# Designing an antibody Fv against a RelE/StbE family toxin

The target was a type II toxin-antitoxin system mRNA interferase toxin of the RelE/StbE family, from Pseudomonadota.

Target sequence: MKTYELKFRETALKEWRQLDSTVRKQFLKKLEERVVTPHVASARLSGMADCYKIKLVASGYRLVYQVVDGELVVLVIAIGKREADEAYRKARTRLG

Starting heavy (HC) and light (LC) chains, each numbered sequentially: VH: QITLKESGPTLVKPTQTLTLTCTFSGFSDGIAIAGFSWIRQPPGKALEWLASIYFKDKKVYNPSLKSRLTVTKDTSKNQVVLTMTNMDPVDTATYYCARIVRDALKYWGQGTLVTVSS VL: DIQMTQSPSSLSTSVGDRVTITCRASQDISNDLAWYQQKPGKAPKLLIYDASKLLSGVASRFSGSGSGTDFTFTISSLQPEDVATYFCQQYKSLSFTFGQGTKLEIK

Co-folded model of the target and the binder:
Amino acid sequence: MKTYELKFRETALKEWRQLDSTVRKQFLKKLEERVVTPHVASARLSGMADCYKIKLVASGYRLVYQVVDGELVVLVIAIGKREADEAYRKARTRLG
Amino acid sequence: QITLKESGPTLVKPTQTLTLTCTFSGFSDGIAIAGFSWIRQPPGKALEWLASIYFKDKKVYNPSLKSRLTVTKDTSKNQVVLTMTNMDPVDTATYYCARIVRDALKYWGQGTLVTVSS
Amino acid sequence: DIQMTQSPSSLSTSVGDRVTITCRASQDISNDLAWYQQKPGKAPKLLIYDASKLLSGVASRFSGSGSGTDFTFTISSLQPEDVATYFCQQYKSLSFTFGQGTKLEIK
């Protein structure tokens, strides 16, 4: 079973810890799939190399991760609410 | 950064059961997804894979040793535990735990030497 | 059970020389092969995965090639810090197996 390692940027880890446990568990189920198949074409974000999104429609949260093939890592960059593309804006800033 | 450390007895008598614990230090909520292996290396000899444990408690054992091995994972304690029954002097080796990434072994503990003698 | 046969078992050469180590699998493993470096008294360190892909932070003088059953690990110009034992590992099967190792020394 070929799975990438899941890691968090420090700022994303703070956001992760602040999530309600139900939201965190929902993200973790999605991340279980993404560490096996991290390059998901339909989830790719334009303007950020090898970055992808996970959406939790019911809770209104989004998560941005980057695939770092040279380190075999799925790196969580930002987590935020859907409003004002919060996670996108954070990810752009953190990747700059 | 994830680090791994093996702990347990360094001397075991023949026929006894060996229990080794691998403790992960560093922070990662990815530990529930993580897969881990136990590998041993007799002094001056080749590496031998013993067992792996993956997420959802999937376990794989070296077929030649399967009847002697049990591996468990406790994510609340950041531990993986190996039990090996009926130890024999030929089982004298350095025992490593390792973190599986894409089925390669990206992170290794420093190892612990287990000597089996009467 | 997939057998990995590594050659040579030991090698002594000079700084700056090209080093070549081979692994052969008893059956087709595609590119599911890793190379490790183990220095005396230390745990193995992963250098190469998927037969040819170099991990970040690993020196560019290390390379790997091959697929199927025949695989090659190369150090393009040997450095003093490369003295170690090198192992291949197959992971086509979840029952991992390793080559017996190649001890690399400097003359």

All structures and changes in binding below came from computation, not measurement.

## Trial 1: LC Leu55→His / LC Tyr91→Phe

LC Leu55 in CDR-L2 rested against target Leu72, and LC Tyr91 in CDR-L3 against target Lys2. With both replaced, predicted affinity fell below that of the starting design. No reliable binding pose emerged, so contacts could not explain the loss.

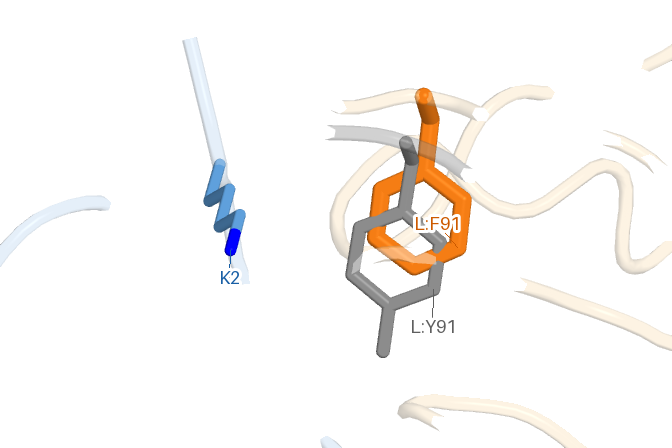
LC Tyr91→Phe beside target Lys2, with the old side chain gray, the new one orange and the target blue. Throughout, dashed lines are the polar contacts of just the one model drawn; the text follows the consensus of the predictions, so the two can differ.

## Trial 2: HC Phe55→Glu / LC Asp32→Glu

HC Phe55 in CDR-H2 contacted target Met1 and Glu32, while LC Asp32 in CDR-L1 formed a salt bridge with target Lys2. The variant was predicted to bind more weakly than the start. LC Glu32 kept the bridge, but HC Glu55 only grazed Met1. Trading a ring for a negative charge near target Glu32 probably hurt.

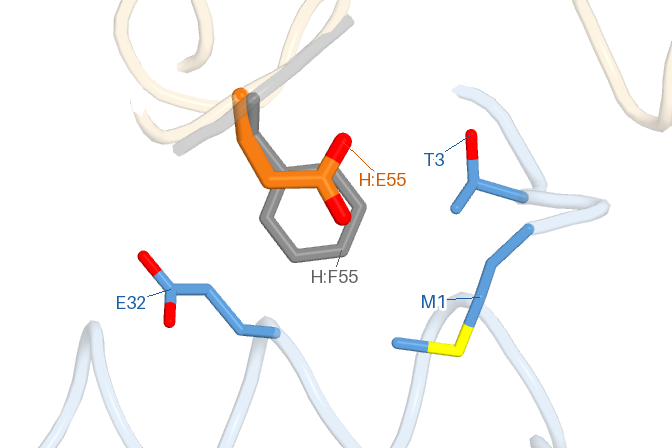
HC Phe55→Glu with target Met1, Thr3 and Glu32.

## Trial 3: HC Phe55→Tyr / HC Leu105→Phe

HC Phe55 lay against target Met1 and Glu32; HC Leu105 in CDR-H3 had no lasting target contact. Predicted affinity rose, making this the best design so far, and both replacements were carried forward.

HC Tyr55 kept a ring against Glu32, HC Phe105 stayed off the target, and HC Lys106 gained a salt bridge to target Glu71. Either the more polar ring or an indirect adjustment of CDR-H3 could have helped.

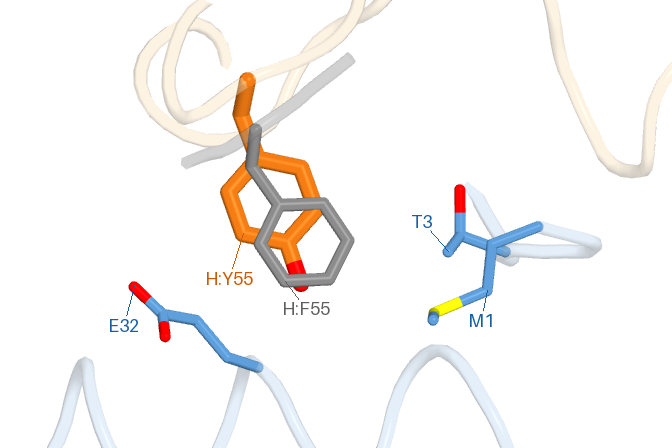
HC Phe55→Tyr with target Met1, Thr3 and Glu32.

## Trial 4: HC Ser28→Arg / HC Ile33→Val / LC Asp32→Ser

In CDR-H1, Ser28 skimmed the target around Phe8, and Ile33 contacted target Leu6, Glu32 and Val35. LC Asp32 paired with target Lys2. The result was a large predicted loss. HC Arg28 approached the similarly charged target Arg17, HC Val33 no longer reached Val35, and LC Ser32 reduced the salt bridge to a hydrogen bond. Each plausibly contributed.

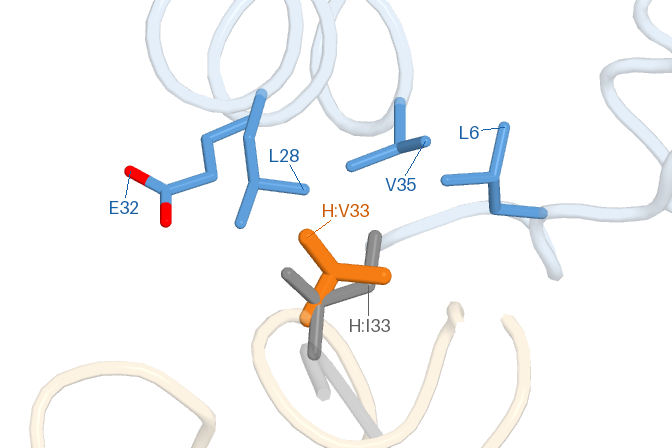
HC Ile33→Val with target Leu6, Leu28, Glu32 and Val35.

## Trial 5: HC Arg102→Lys / LC Tyr49→Asp

HC Arg102 in CDR-H3 touched target Lys2 and Leu72 and bonded backbone to backbone with Thr3. Framework LC Tyr49 also touched Leu72 and hydrogen-bonded to the target's Asp69 backbone. Predicted affinity fell sharply. The pose was unresolved, leaving a poorly tolerated charge beside hydrophobic Leu72 as only a guess.

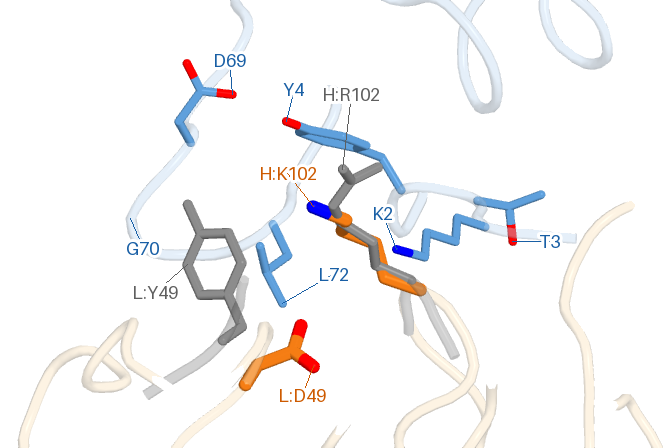
HC Arg102→Lys / LC Tyr49→Asp near target Lys2, Thr3, Asp69 and Leu72.

## Trial 6: HC Ser28→Asp / HC Gly30→Leu / HC Asp103→Asn

HC Ser28 and Gly30 brushed the target strand carrying Leu6 and Phe8, and HC Asp103 lay against target Lys2. The combination was predicted to diminish binding. HC Leu30 reached Leu6 and Phe8, and Asn103 retained Lys2, but HC Asp28 found no steady partner and HC Ile33 lost target Val35. The added bulk may have displaced CDR-H1.

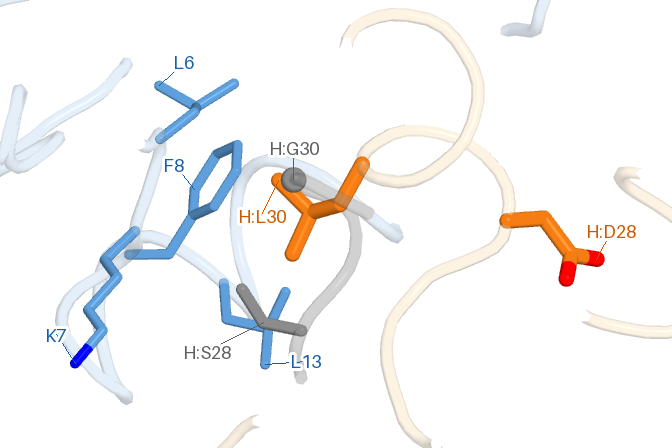
HC Gly30→Leu / HC Ser28→Asp with target Leu6, Lys7, Phe8 and Leu13.

## Trial 7: HC Tyr55→Arg / HC Val101→Ile / HC Asp103→Asn

HC Tyr55 met target Glu32, HC Val101 sat against target Tyr4, Glu5 and Leu72, and HC Asp103 touched target Lys2. A predicted loss followed. HC Ile101 and Asn103 kept those partners, and HC Arg55 bridged to Glu32. However, salt bridges from HC Lys56 to Glu32 and HC Lys106 to Glu5 disappeared, perhaps outweighing the new pairing.

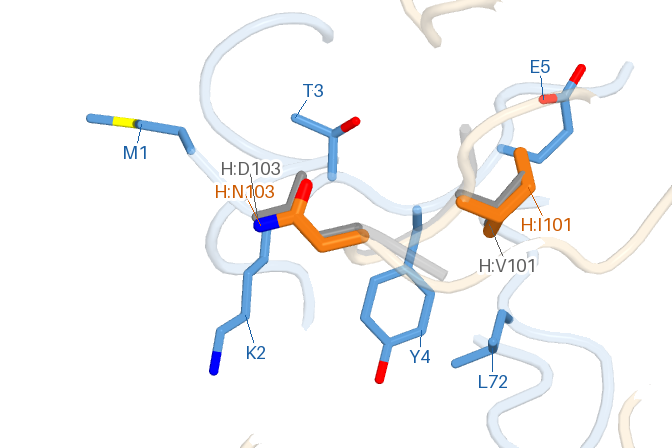
HC Val101→Ile / HC Asp103→Asn near target Lys2, Tyr4, Glu5 and Leu72.

## Trial 8: HC Tyr54→Met / HC Lys106→His / LC Ser56→Gln

HC Tyr54 grazed target Met1, HC Lys106 bridged to target Glu5 and Glu71, and LC Ser56 hydrogen-bonded to the target's Gly70 backbone. This variant was predicted to bind far more weakly. It gave no dependable pose, though a mostly neutral histidine would probably serve those glutamates poorly.

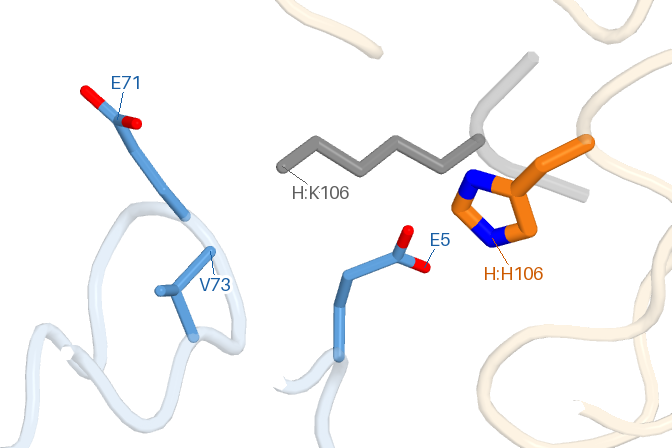
HC Lys106→His with target Glu5, Glu71 and Val73.

## Trial 9: HC Gly30→Tyr / HC Arg102→Gln

HC Gly30 lightly touched target Leu6 and Phe8, while HC Arg102 engaged target Lys2, Thr3 and Leu72. Predicted affinity fell. HC Tyr30 settled against Leu6, and HC Gln102 kept the old partners while adding target Tyr4. Yet HC Asp29 lost its salt bridge to target Arg17, suggesting that tyrosine disturbed CDR-H1.

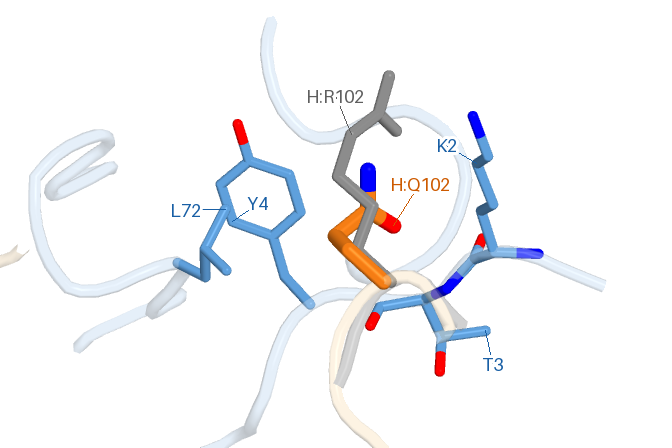
HC Arg102→Gln with target Lys2, Thr3, Tyr4 and Leu72.

## Trial 10: HC Asp29→Glu / HC Asp103→Pro / LC Leu54→Trp

HC Asp29 faced a target helix, touching Leu13, hydrogen-bonding to Trp16 and bridging to Arg17. HC Asp103 contacted target Lys2, and LC Leu54 skimmed target Gly70. The predicted loss was large. HC Glu29 stayed against the helix without those polar bonds, while the other positions kept their contacts. Glutamate's extra length or proline's backbone restriction might have been responsible.

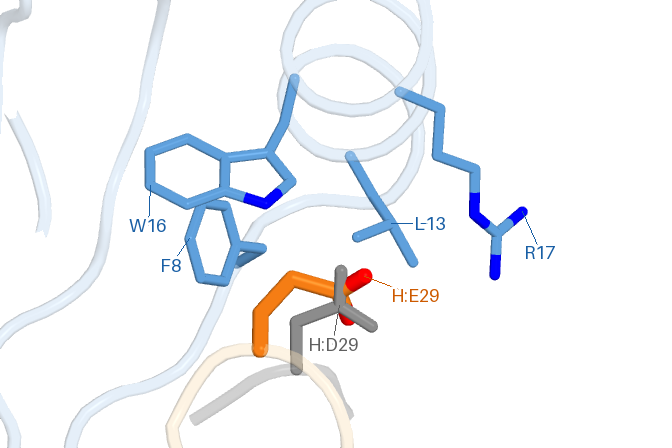
HC Asp29→Glu with target Phe8, Leu13, Trp16 and Arg17.

## Trial 11: HC Asp29→Ser / HC Asp103→Asn / LC Leu94→Asp

HC Asp29 engaged target Leu13, Trp16 and Arg17, HC Asp103 touched target Lys2, and LC Leu94 brushed target Met1. Predicted affinity was essentially unchanged, and the replacements were not kept. HC Ser29 merely grazed Leu13, the other positions held their contacts, and HC Arg99 gained packing against target Glu5. Asp29's polar bonds were apparently dispensable or compensated for.

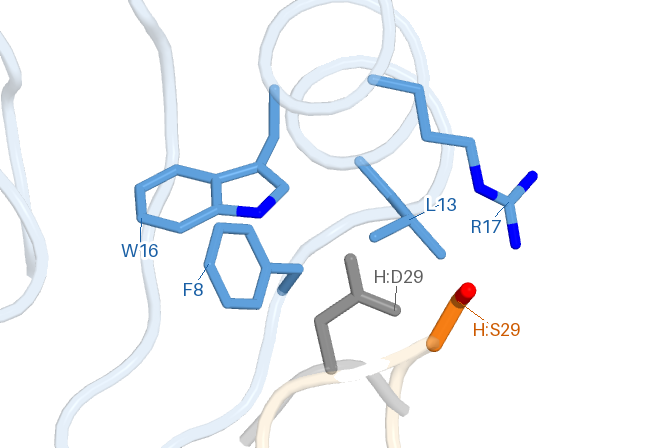
HC Asp29→Ser with target Phe8, Leu13, Trp16 and Arg17.

## Trial 12: HC Ser28→Asp / HC Ile33→Leu / HC Asp103→Asn

HC Ser28 only skimmed target Leu6, Lys7, Phe8 and Leu13. HC Ile33 contacted target Leu6, Glu32 and Val35, and HC Asp103 touched target Lys2. The variant was predicted to bind much more tightly and became the best design so far, with all three replacements retained.

HC Leu33 added the target's helical Leu28 and Leu31, and neighboring HC Ala32 also reached Leu28. HC Asp28 nestled against Lys7, Phe8 and Leu13 and hydrogen-bonded to the Phe8 backbone, while HC Asn103 stayed on Lys2. Leucine branches farther from the backbone than isoleucine, which may have suited this hydrophobic patch. Asp28 and Asn103 had also appeared in trial 6, so their value probably depended on having Leu33, keeping Gly30, or both.

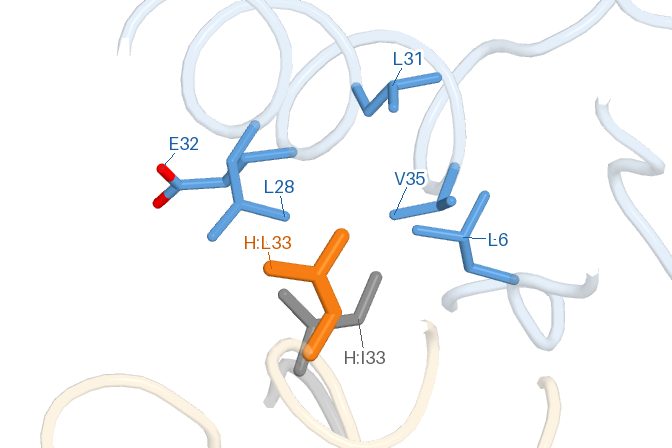
HC Ile33→Leu with target Leu6, Leu28, Leu31, Glu32 and Val35.

## Trial 13: HC Asp28→Arg / HC Leu33→Ile / HC Tyr55→Glu

HC Asp28 held the target's Phe8 backbone, HC Leu33 covered the patch around target Leu31, and HC Tyr55 met target Glu32. Predicted affinity fell steeply from the new best design. HC Arg28 bridged to target Glu10 but left Phe8, HC Ile33 lost target Leu31 and Val35, and HC Glu55 disengaged. The new bridge apparently could not offset the lost fit.

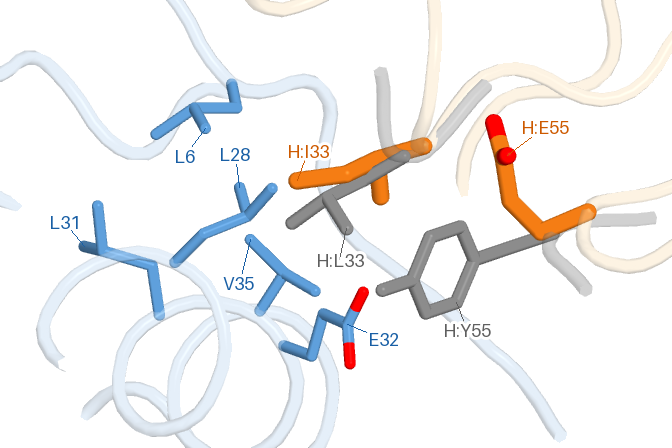
HC Leu33→Ile / HC Tyr55→Glu near target Leu31, Glu32 and Val35.

## Trial 14: HC Asp29→Pro / HC Leu33→Ile / HC Tyr55→Arg

HC Asp29 paired with target Arg17, while HC Leu33 and Tyr55 lay on the target helix bearing Glu32. These replacements were predicted to diminish binding. HC Pro29 touched target Phe8, Leu13 and Trp16 without the bridge, HC Ile33 lost target Leu28 and Leu31, and HC Arg55 made only glancing contact. HC Asp28 also released Phe8, suggesting a reshaped loop.

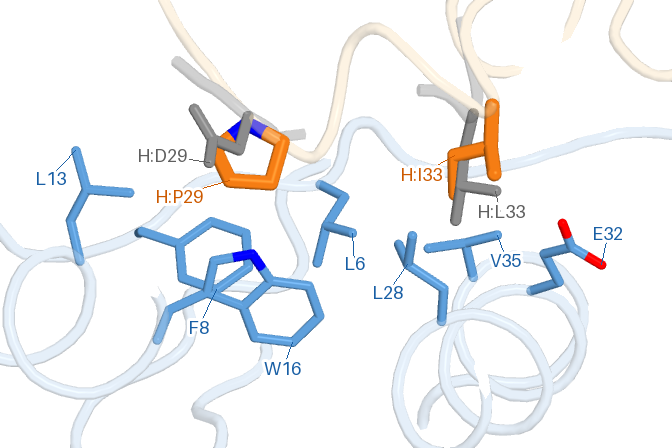
HC Leu33→Ile / HC Asp29→Pro near target Leu6, Phe8, Trp16 and Leu28.

## Trial 15: HC Ile31→Gly / HC Ala32→Pro / HC Phe105→Leu

Of these residues, only HC Ala32 steadily touched the target, at Leu28. A large predicted loss resulted. None of the new residues held a contact, HC Leu33 lost target Leu31, and HC Arg99 lost its salt bridge to target Glu5. The replaced positions probably helped shape the loops for their neighbors.

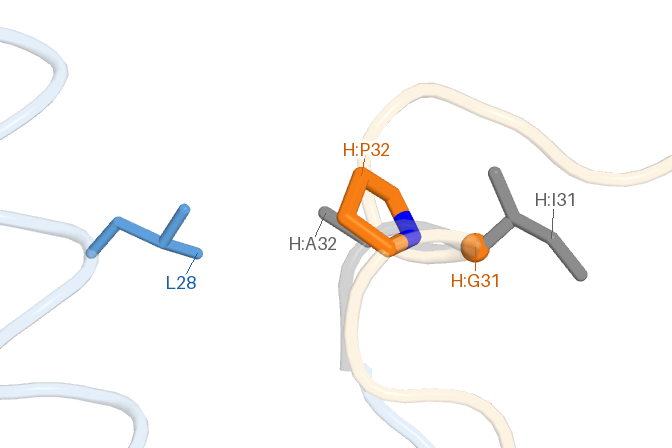
HC Ala32→Pro / HC Ile31→Gly with target Leu28.

## Trial 16: HC Tyr55→Arg / HC Lys56→Asp

HC Tyr55 rested on target Glu32, which HC Lys56 just brushed. The pair was predicted to diminish binding greatly. HC Arg55 formed a salt bridge with Glu32, while HC Asp56 had no stable contact. Losing the ring and placing an acid near Glu32 may have cost more than the bridge supplied.

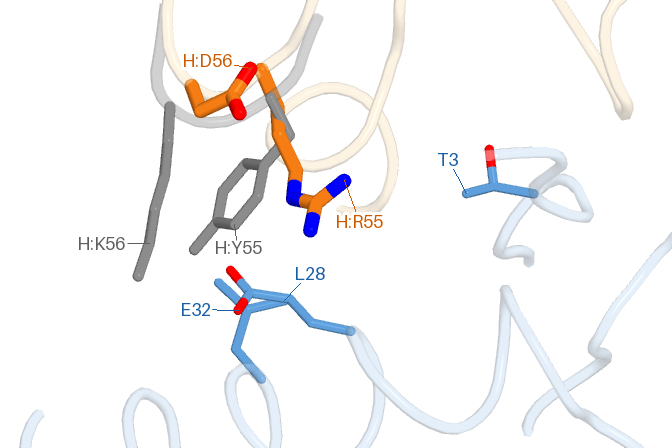
HC Tyr55→Arg / HC Lys56→Asp with target Thr3, Leu28 and Glu32.

## Trial 17: HC Phe27→Tyr / HC Gly30→Tyr / LC Tyr49→Arg

HC Phe27 grazed target Glu5, HC Gly30 skimmed target Leu6 and Phe8, and LC Tyr49 engaged target Asp69 and Leu72. Predicted affinity fell sharply. LC Arg49 preserved those contacts, HC Tyr27 had none, and HC Tyr30 pressed against target Leu6, Phe8 and Trp16. HC Asp28 moved from Phe8 to target Arg17, again suggesting that bulk at position 30 shifted the loop.

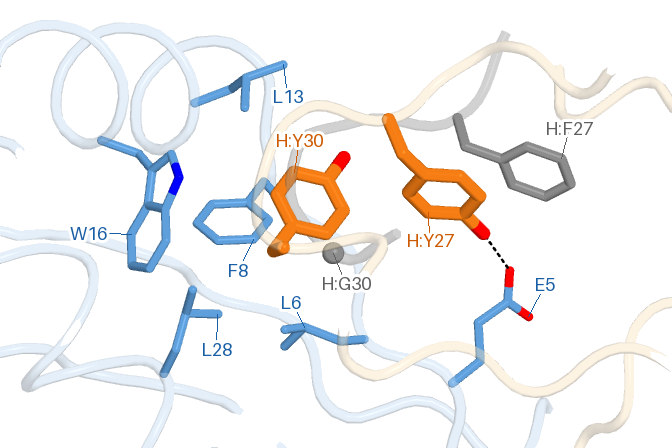
HC Gly30→Tyr / HC Phe27→Tyr near target Glu5, Leu6, Phe8 and Trp16, with the old binder superimposed on the new pose.

## Trial 18: HC Asp28→Ser / HC Ala104→Ile / LC Asp32→Asn

HC Asp28 bonded to the target's Phe8 backbone, HC Ala104 had no steady partner, and LC Asp32 bridged to target Lys2. The variant was predicted to bind more weakly. HC Ser28 retained only target Leu13, LC Asn32 offered Lys2 just a hydrogen bond, and HC Ile104 took over target Leu72 from HC Arg102. HC Lys106 also lost its bridge to target Glu71, so poorer polar pairing was a plausible cause.

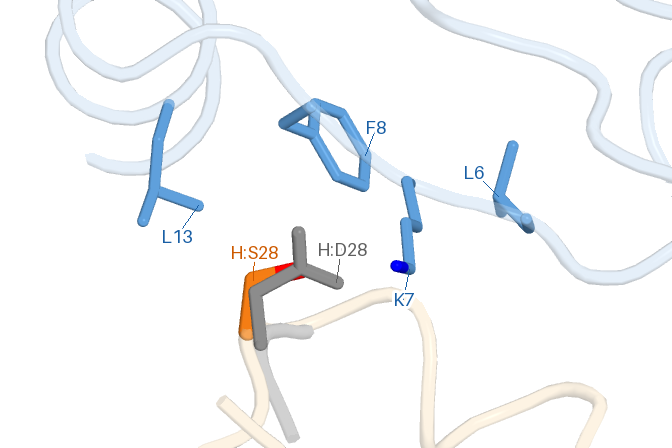
HC Asp28→Ser with target Leu6, Lys7, Phe8 and Leu13.

## The final design and what the target wanted

The best design overall came from trial 12 and was predicted to bind far more tightly than the start. It carried HC Ser28→Asp / HC Ile33→Leu / HC Phe55→Tyr / HC Asp103→Asn / HC Leu105→Phe.

Final sequence: VH: QITLKESGPTLVKPTQTLTLTCTFSGFDDGIALAGFSWIRQPPGKALEWLASIYYKDKKVYNPSLKSRLTVTKDTSKNQVVLTMTNMDPVDTATYYCARIVRNAFKYWGQGTLVTVSS VL: DIQMTQSPSSLSTSVGDRVTITCRASQDISNDLAWYQQKPGKAPKLLIYDASKLLSGVASRFSGSGSGTDFTFTISSLQPEDVATYFCQQYKSLSFTFGQGTKLEIK

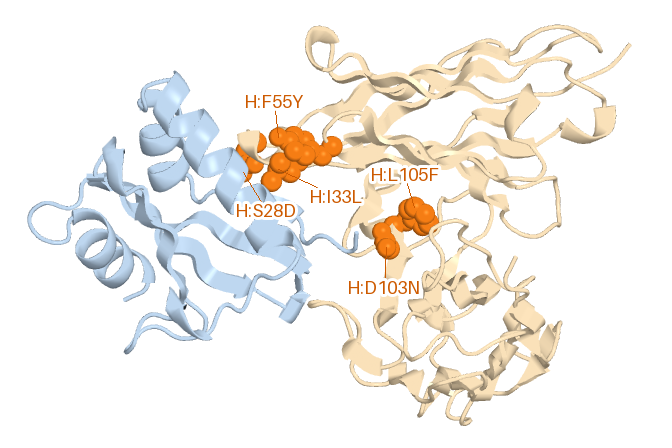
The final complex, with the target pale blue, the binder pale orange and the changed side chains as orange spheres.

Because replacements always came in groups, individual preferences remained inferences. In CDR-H1, the predictions favored leucine at 33 against target Leu6, Leu28, Leu31 and Val35, aspartate at 28 for the target's Phe8 backbone, and small residues at 30 and 32. At HC 55 they favored an aromatic ring against target Glu32.

The rest of the favored interface matched charges and backbone groups. HC Arg99 and Lys106 paired with target Glu5, Lys106 also with Glu71, and LC Asp32 with target Lys2. HC Val101 and LC Tyr49 supplied nonpolar surface for target Leu72, while HC Arg102 and LC Ser56 bonded to the target backbone at Thr3 and Gly70.

The predictions disfavored combinations with bulk at HC 30, either charge at HC 55, isoleucine or valine at HC 33, new prolines in the heavy-chain loops, or a neutral residue at LC 32. They generally favored keeping CDR-H1 seated over adding a salt bridge at the expense of packing.